The surface this antibody covers on the cadherin domain of mouse protocadherin beta-6 is built from neighboring strands and the loops around them. It offers a hydrophobic patch of isoleucine, valine and phenylalanine, bordered by arginine, histidine, glutamate and other polar side chains.

Target sequence: IRYSIPEETESGYLVAHLAKDLGFRVGELATRRARIHHRGNKELLQLDVETGNLLLKEKPDREALCGATEPCVLHFQIILENPVQFFQTELQLTDINDHSPEF

Starting antibody Fv: VH: QVQLVQSGAEVKKPGASVKVSCKASGYTSTKDYINWVRQATGQGLEWMGWIDLKYGATGYAQKFQGRVTMTRNTSISTAYMELSSLRSEDTAVYYCARELEGSNGIVLLYWGQGTTVTVSS VL: QSVLTQPPSVSAAPGQKVTISCSGSSSNIEDYEVSWYQQLPGTAPKLLIYDDDERPSGIPDRFSGSKSGTSATLGITGLQTGDEADYYCGTIDEESQQALVFGGGTKLTVL

Modelled complex:
């Protein structure tokens, strides 16, 4: 699954209803110890296991996170137990001036 | 100061069960996972699973599914690990351990003193 | 045995530096944070390193962790006789679906 937000989105923004998108009941996330794992990156996202919502933990800085790389796609995983499962998830940060010049 | 105090050594016959206790102190138990790790003599560490002290949810290592049961009593901040159908290869020191808060994975910061379980044929 | 391979033993003289390796794969060390534990003779394990290179309070900076690709390394400088112990790495393994797996352990001898 890939989600998309503008690079200047403020902290606390509701990125997704993650439990719904993955097909889990909200109570299931808590009982299966759901957690988010960031691959070598600053922790940008928070999983609220009580609501099943994925929230933006801090305002992203696209240049700091991706430099000149396009598209800016951050990789993270959702880990559940009983049984252990891994869900690959992506967050694309879109440039606020994401319009190509007209030529 | 966080402390984990485990019950005393046990000697069991093959086919019996053992229940080890782990009392946590010096800390509130709002988001508190107790893990169990065992170590046979001269061998490495083997993770067995965890229990959430607040909600009672558990996650067992696949090797121990069907033989291990973890429970808790929140009023006395105590976790229990019960291993059934004991065999001689279950002879080990059993540790409880408390996780470091805020880590992405399971990181075991505070450890109990260990409980020796001997299964003699 | 373990999906995390450690040398069975290493040795070095007091005052020297030693490294202990933990070799894994893309299903564990490459993608997930590594922790390191010290077990002195007759005692419970003690956390030395978490999140690849972080030290918990009370662990001196002569203990360090690093990771490159599918391999993690525990470094110990200024070796003391009190460092003689077994050392274990630990992490998640995705392929075998284990939330925590330990390496086989490395015995450090200080000669």
């Amino acid at each position: 699954i890939r989600y998309s937000i503008p690079e200047e989105t403020e902290s606390g923004y509701l990125v997704a209803h993650l439990a719904k998108d993955l097909g889990f009941r909200v109570g299931e996330l808590a009982t299966r110890r759901a957690r988010i794992h960031h691959r070598g990156n600053k922790e940008l996202l928070q999983l609220d296991v009580e609501t099943g919502n994925l929230l933006l933990k801090e305002k992203p800085d696209r240049e700091a996170l991706c430099g000149a790389t396009e598209p800016c796609v951050l990789h993270f995983q959702i880990i559940l137990e009983n049984p252990v499962q891994f869900f690959q998830t992506e967050l694309q940060l879109t440039d606020i001036n994401d319009h190509s010049p007209e030529f | 100061q966080v402390q984990l105090v485990q019950s005393g050594a046990e000697v069991k016959k093959p086919g019996a069960s053992v229940k080890v206790s782990c009392k946590a102190s010096g800390y509130t138990s709002t988001k508190d996972y107790i893990n169990w790790v065992r170590q046979a003599t001269g061998q490495g560490l083997e993770w067995m699973g965890w229990i959430d002290l607040k909600y009672g949810a558990t996650g067992y290592a696949q090797k121990f599914q069907g033989r291990v049961t973890m429970t808790r009593n929140t009023s006395i901040s105590t976790a229990y690990m019960e291993l059934s159908s004991l065999r001689s290869e279950d002879t080990a020191v059993y540790y409880c351990a408390r996780e470091l808060e805020g880590s992405n994975g399971i990181v075991l910061l505070y450890w109990g003193q260990g409980t020796t379980v001997t299964v003699s044929s | 045995q373990s999906v995390l391979t450690q040398p069975p033993s290493v040795s070095a003289a007091p005052g020297q530096k030693v490294t202990i390796s933990c070799s894994g794969s893309s299903s564990n060390i490459e993608d997930y944070e590594v922790s390191w534990y010290q077990q002195l003779p007759g005692t419970a394990p003690k956390l030395l390193i978490y999140d690849d290179d972080e030290r918990p309070s009370g662990i001196p900076d002569r203990f360090s962790g690093s990771k490159s690709g599918t391999s993690a390394t525990l470094g110990i400088t200024g070796l003391q006789t009190g460092d003689e112990a077994d050392y274990y790495c630990g992490t998640i393994d995705e392929e075998s679906q284990q939330a925590l797996v330990f390496g086989g352990g490395t015995k450090l001898t200080v000669l």

All structures here are predictions, and every effect on binding is computed from them, not measured. Antibody residues are marked HC (heavy chain) or LC (light chain) and numbered sequentially along each chain; unmarked residues belong to the target.

At the start, HC Tyr33 and HC Trp50 lie against Arg33, which forms a salt bridge with HC Glu99. LC Tyr32, LC Ile92 and LC Glu94 gather around Phe86, while LC Asp31 pairs with Arg39. This is the first working design, the one that mutants are built on and compared with until another replaces it.

The first mutant, HC W50Q/I106W, scores below the start. HC Gln50 hydrogen-bonds to Glu81 and Asn82 but gives up the tryptophan's packing against Arg33 and Glu81. HC Trp106 reaches Arg35, Ile79 and Glu81, whereas isoleucine only grazed the target. A ring added there may not make up for the one removed beside Arg33.

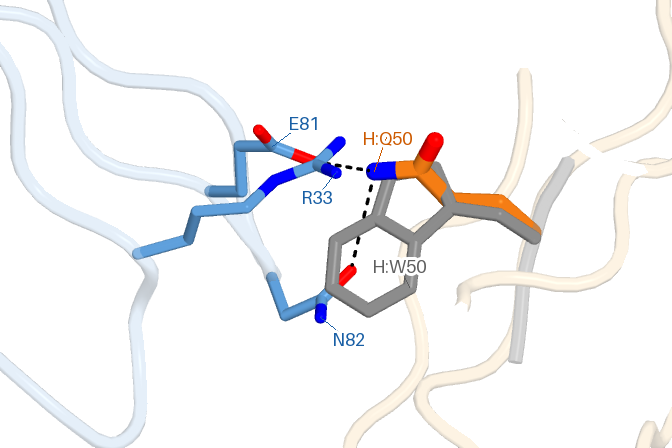
HC W50Q near Arg33, Glu81 and Asn82, with the old binder laid onto the new pose, the old side chain gray, the new one orange and target residues blue. Here and below, any dashes link polar atoms that lie close in one sampled model; some don't hold up in repeat predictions, and the text doesn't count them.

With HC W50Q and LC E33H, predicted affinity falls sharply. No reliable pose emerges, so only the old contacts offer clues: the pair removes the ring against Arg33 and replaces a glutamate that hydrogen-bonds to His37.

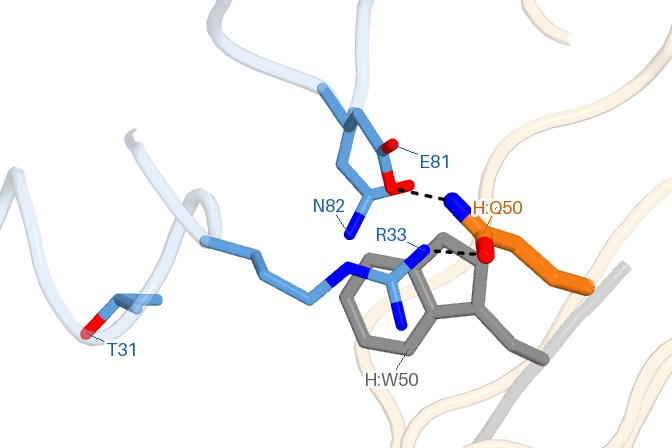
HC W50Q with Thr31, Arg33, Glu81 and Asn82.

HC Y33E/N104R scores far below the working design. HC Tyr33 rested against Arg33, while HC Asn104 only brushed His37. Glutamate might seem a natural partner for arginine, but the complex cannot be modelled confidently, and the lost aromatic packing may matter more than charge.

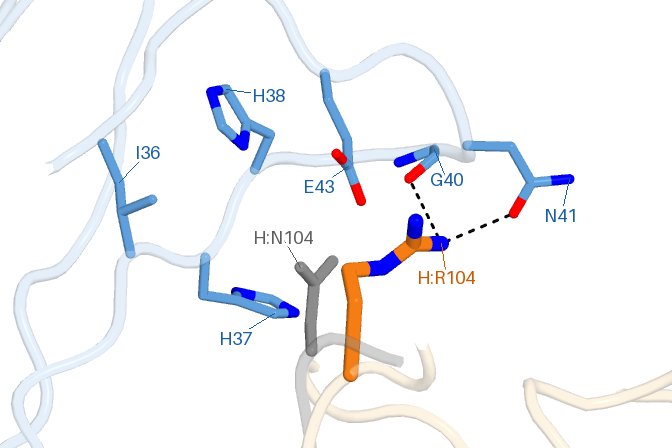
HC N104R with Ile36, His37, His38 and Glu43.

For HC Y33E/Y55S, the predicted effect is strongly negative. The pose is again uncertain. Since HC Tyr55 had no consistent target contact, suspicion falls on losing the HC Tyr33 ring, though that change is not tested alone.

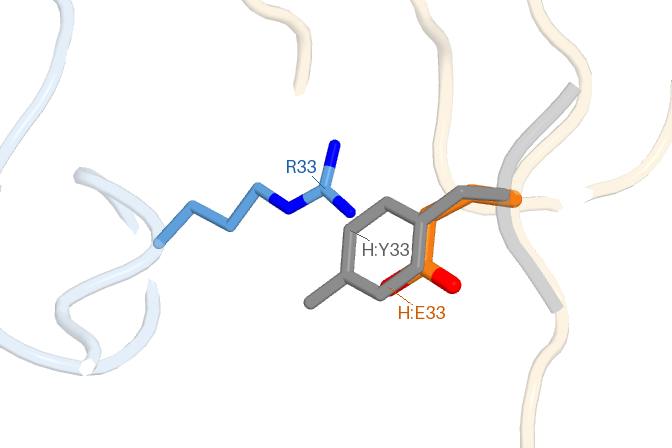
HC Y33E beside Arg33, with the mutant laid onto the earlier design's pose.

HC Y33K/N104Y is expected to reduce affinity greatly. Lysine in place of the ring could repel Arg33, and tyrosine adds bulk near His37. Without a dependable pose, neither explanation can be checked.

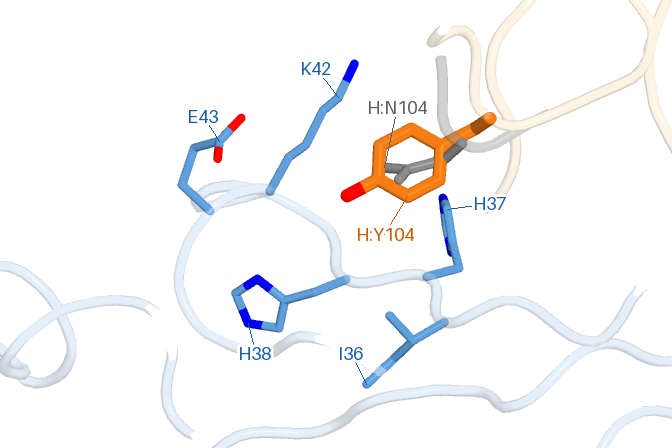
HC N104Y with His37, His38, Lys42 and Glu43.

Predicted affinity decreases with HC E99Y/N104E. This mutant also lacks a trustworthy structure, but tyrosine cannot reproduce the salt bridge from HC Glu99 to Arg33, and an acid farther along CDR-H3 is apparently no substitute.

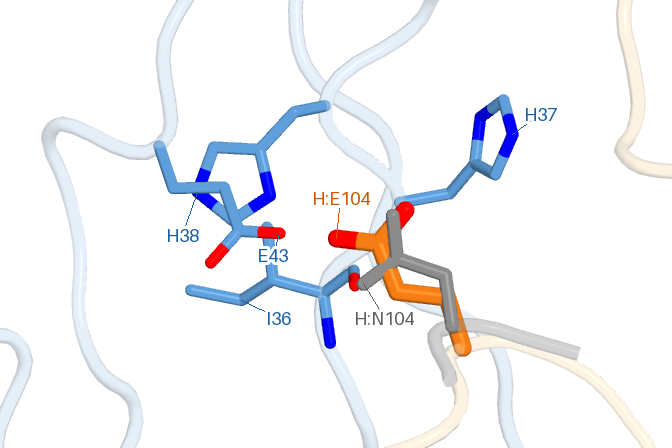
HC N104E with Ile36, His37, His38 and Glu43.

Combining HC G102S with LC E94Q increases predicted affinity, and both changes enter the working design. HC position 102 makes no lasting contact before or after. LC Gln94 stays against Phe86 and hydrogen-bonds to Gln77 instead of Gln88, while LC Tyr32 stops packing against Gln77. An amide can donate as well as accept hydrogen bonds, which may suit this spot, but an indirect effect of the serine remains possible.

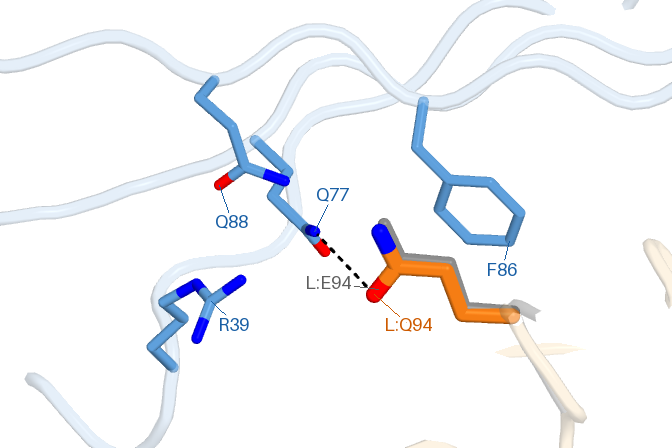
LC E94Q with Arg39, Gln77, Phe86 and Gln88.

HC N104D with LC Y32L scores below this new working design. The aspartate engages Arg35, His37 and His38, and the leucine keeps the tyrosine's contacts with His37 and Phe86 but not its hydrogen bond to Gln77. Elsewhere, LC Glu33 gains a bond to His37, but HC Ala57 leaves Thr31, and backbone-mediated bonds from LC Asp31 to His37 and LC Gln97 to Val84 disappear. These scattered losses may outweigh the gains.

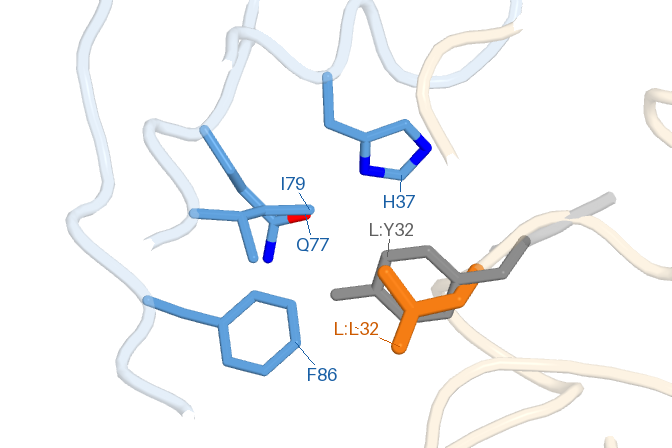
LC Y32L with His37, Gln77, Ile79 and Phe86.

With LC Y32L/I92F, predicted affinity rises, and the pair is carried forward. LC Leu32 again touches His37 and Phe86. In CDR-L3, LC Phe92 spans Ile79, Val84 and Phe86, where isoleucine missed Val84. The pose shifts, bringing HC Lys54 and HC Tyr55 to Glu50 at the cost of hydrogen bonds from LC Asp31 to His37 and LC Gln94 to Gln77. Fuller coverage of the hydrophobic patch is a plausible benefit, and the two leucine mutants show why a change must be judged with its partner.

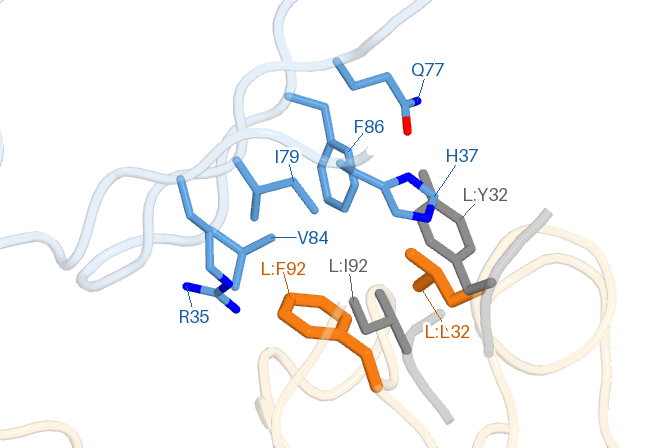
LC Y32L/I92F with His37, Gln77, Ile79, Val84 and Phe86.

LC F92I/Q97K brings a steep fall in predicted affinity. LC Ile92 retains only Phe86 from the patch, and LC Lys97 touches Val84 without the glutamine's hydrogen bond to its backbone. The heavy chain's links to Glu50 also vanish, suggesting that the fit of CDR-L3 helps seat both chains.

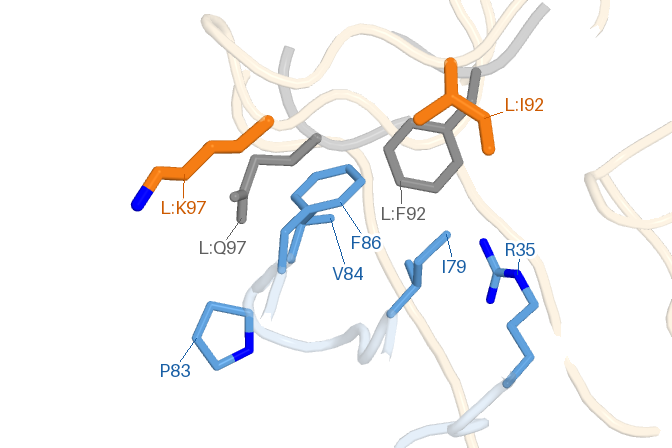
LC F92I/Q97K with Ile79, Pro83, Val84 and Phe86.

The predicted effect of HC Y55M with LC F92M is negative. LC Met92 still covers the same hydrophobic residues. HC Met55, however, hardly reaches Ala30, whereas tyrosine lay against it and hydrogen-bonded to Glu50. The neighboring HC Lys54 salt bridge goes too, so a looser CDR-H2 may be responsible, although the flexible LC methionine could contribute.

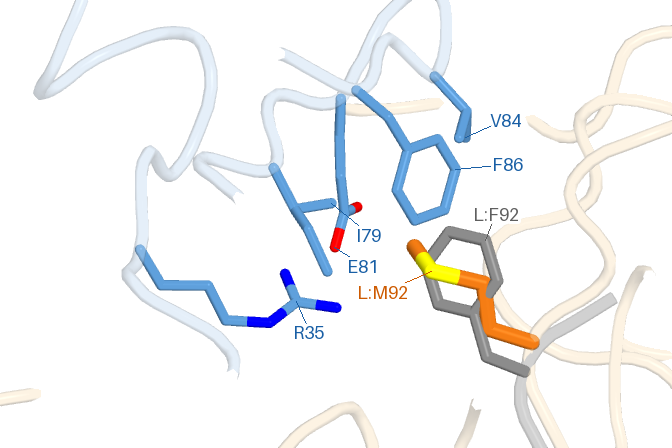
LC F92M with Arg35, Ile79, Val84 and Phe86.

HC N104D/G105I scores above the working design and replaces it. HC Asp104 keeps the asparagine's contacts with His37 and the His38 backbone, adding packing against Ile36 and His38 and a hydrogen bond to the His38 side chain. HC Ile105 lightly brushes Arg35, His37 and Ile79, where glycine made no stable contact, and LC Asp31 gains a bond to Gln77. A closer fit around the histidines seems to offset placing the aspartate near negatively charged Glu43, though neither change can be credited alone.

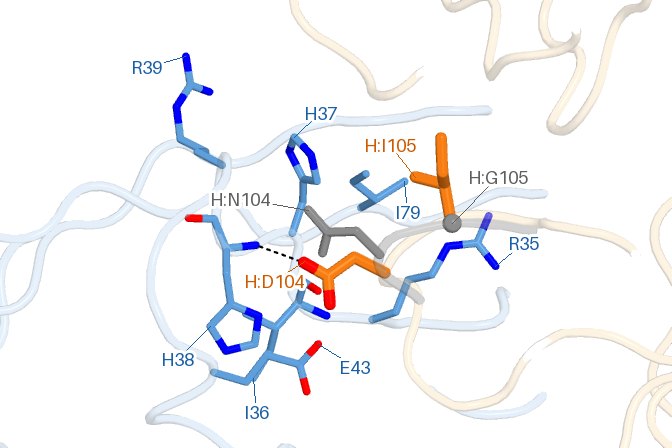
HC N104D/G105I with Arg35, Ile36, His37, His38, Glu43 and Ile79.

LC E33L/Q97L is expected to reduce affinity substantially. The leucines still touch His37 and Val84, respectively, but their side chains cannot hydrogen-bond to the histidine or the valine backbone. Other residues pick up bonds to His37, while LC Leu32 loses Phe86. Hydrophobic contact appears to be a poor replacement for these polar interactions.

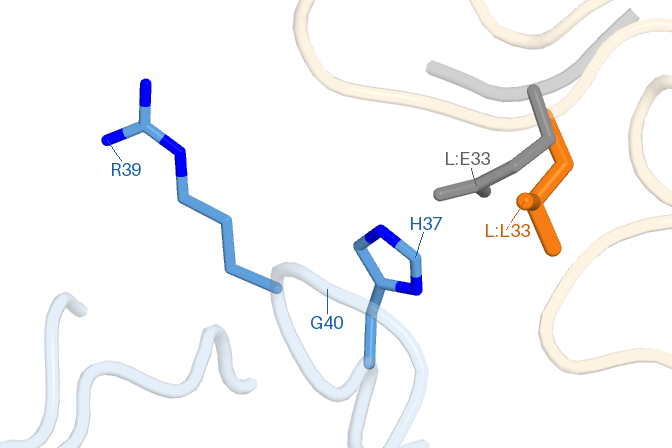
LC E33L with His37, Arg39 and Gly40.

Predicted affinity falls with LC D31L/Q97L. LC Leu31 trades a salt bridge to Arg39 and a hydrogen bond to Gln77 for contact with Phe86, and the Val84 backbone bond is again missing. In the shifted pose, LC Glu33 takes over Arg39, perhaps cushioning the loss, but CDR-H2 lets go of Ala30 and Glu50.

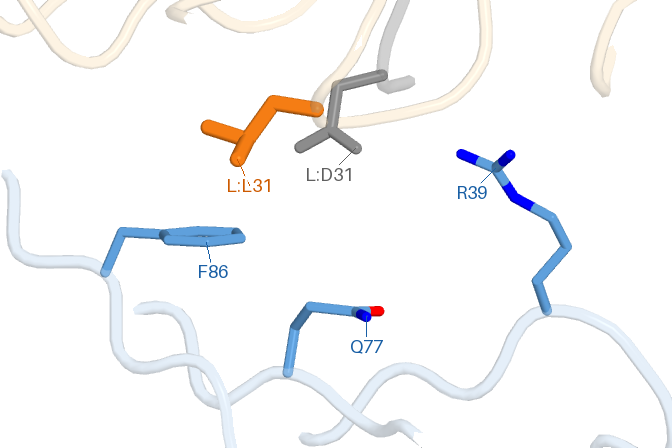
LC D31L with Arg39, Gln77 and Phe86.

HC I105A with LC L32Y scores far below the working design. Alanine loses the isoleucine's light contacts, while the restored tyrosine meets His37 and Phe86 just as leucine did. The clearer difference lies next door, where LC Asp31 loses both Arg39 and Gln77, hinting at an indirect cost.

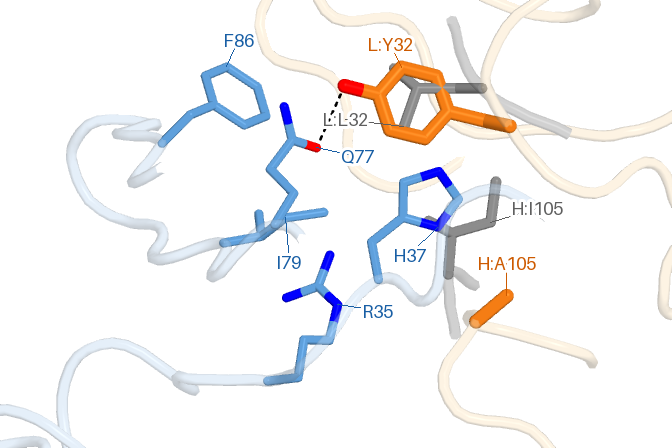
LC L32Y and HC I105A with Arg35, His37, Ile79 and Phe86.

For HC K31W/I105Y, predicted affinity decreases markedly. Neither residue at HC position 31 holds a target contact. HC Tyr105 packs more fully against His37 and Ile79 than isoleucine did, yet LC Asp31 loses its bonds to Arg39 and Gln77, and LC Glu33 its bond to His37. The ring may crowd the light chain's polar contacts.

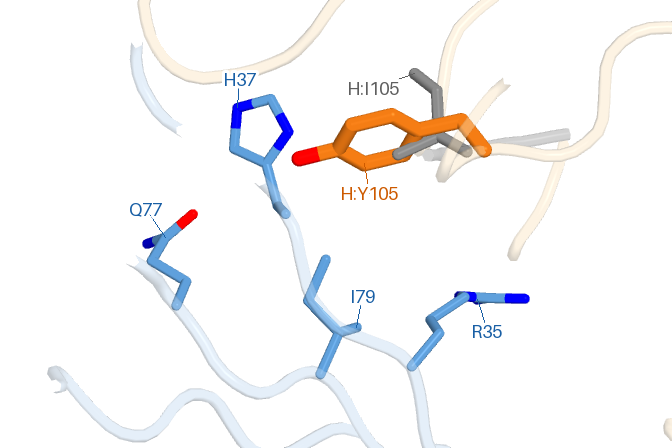
HC I105Y with Arg35, His37, Gln77 and Ile79.

HC Y33D/E99S has a large negative predicted effect. HC Asp33 now supplies the salt bridge to Arg33, while HC Ser99 scarcely reaches it. Hydrogen bonds from HC Asp104 to His38 and LC Asp31 to Gln77 also drop out. A relocated acid seems unable to replace a ring and an acid acting together.

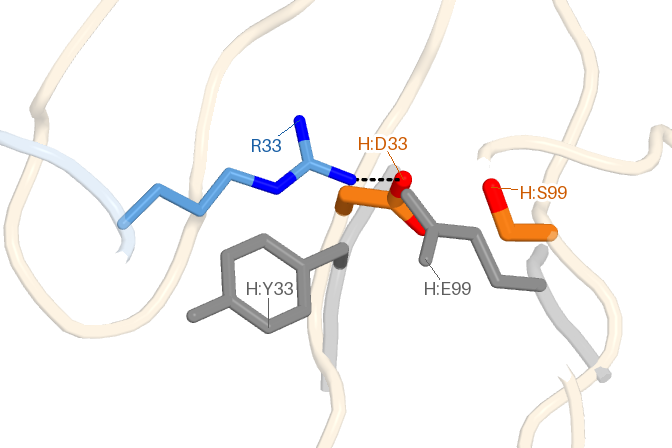
HC Y33D/E99S beside Arg33.

HC I105W with LC Q94M scores below the working design. The tryptophan lies against His37, Ile79 and Phe86, and methionine preserves the glutamine's contact with Phe86. However, LC Asp31 loses Arg39 and Gln77, and HC Asp104 loses a bond to His38. As with tyrosine at HC position 105, extra packing appears to come at the expense of polar pairing.

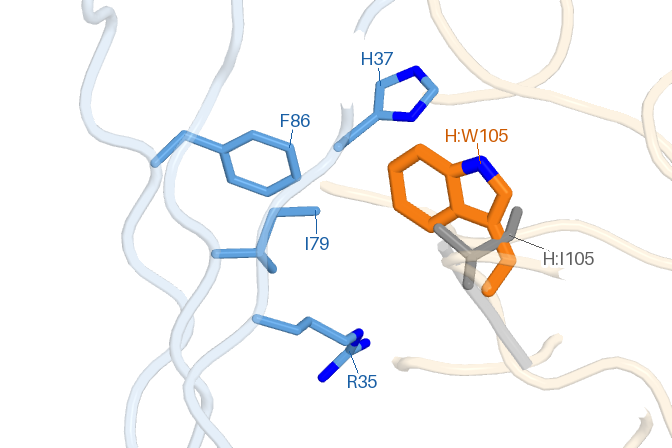
HC I105W with Arg35, His37, Ile79 and Phe86.

The best design overall carries HC G102S/N104D/G105I and LC Y32L/I92F/E94Q. Its predicted affinity is far above that of the start, and its interface is modelled with confidence.

Final sequence: VH: QVQLVQSGAEVKKPGASVKVSCKASGYTSTKDYINWVRQATGQGLEWMGWIDLKYGATGYAQKFQGRVTMTRNTSISTAYMELSSLRSEDTAVYYCARELESSDIIVLLYWGQGTTVTVSS VL: QSVLTQPPSVSAAPGQKVTISCSGSSSNIEDLEVSWYQQLPGTAPKLLIYDDDERPSGIPDRFSGSKSGTSATLGITGLQTGDEADYYCGTFDQESQQALVFGGGTKLTVL

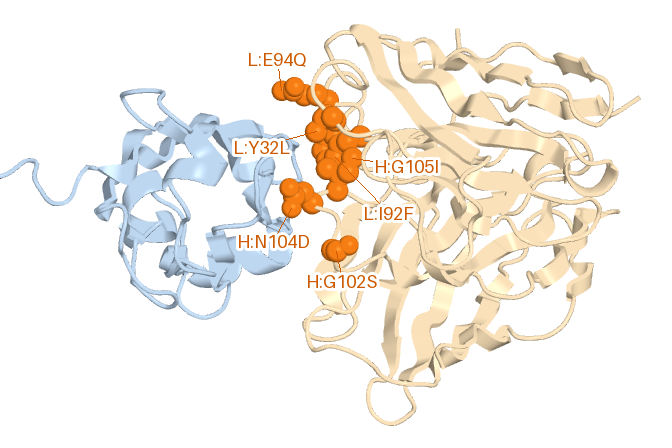
The whole final complex, with the target pale blue, the antibody pale orange and side chains that differ from the start as orange spheres.

The predictions favor a binder that surrounds Arg33 with aromatic rings at HC positions 33 and 50 and an acid at HC 99. Across Ile79, Val84 and Phe86, they favor phenylalanine at LC 92, accompanied by leucine at LC 32 and glutamine at LC 94. Around His37 and His38, the preferred pair is aspartate at HC 104 and a medium-sized hydrophobic residue, isoleucine, at HC 105.

The border calls for polar partners: LC Asp31 for Arg39 and Gln77, LC Glu33 for His37, LC Gln97 for the Val84 backbone, and HC Lys54 and HC Tyr55 for Glu50. Because the changes come in pairs, these individual preferences remain inferences. Together, the predictions argue against stripping the rings from around Arg33, replacing the light chain's polar partners with leucine, or placing a bulky aromatic at HC 105.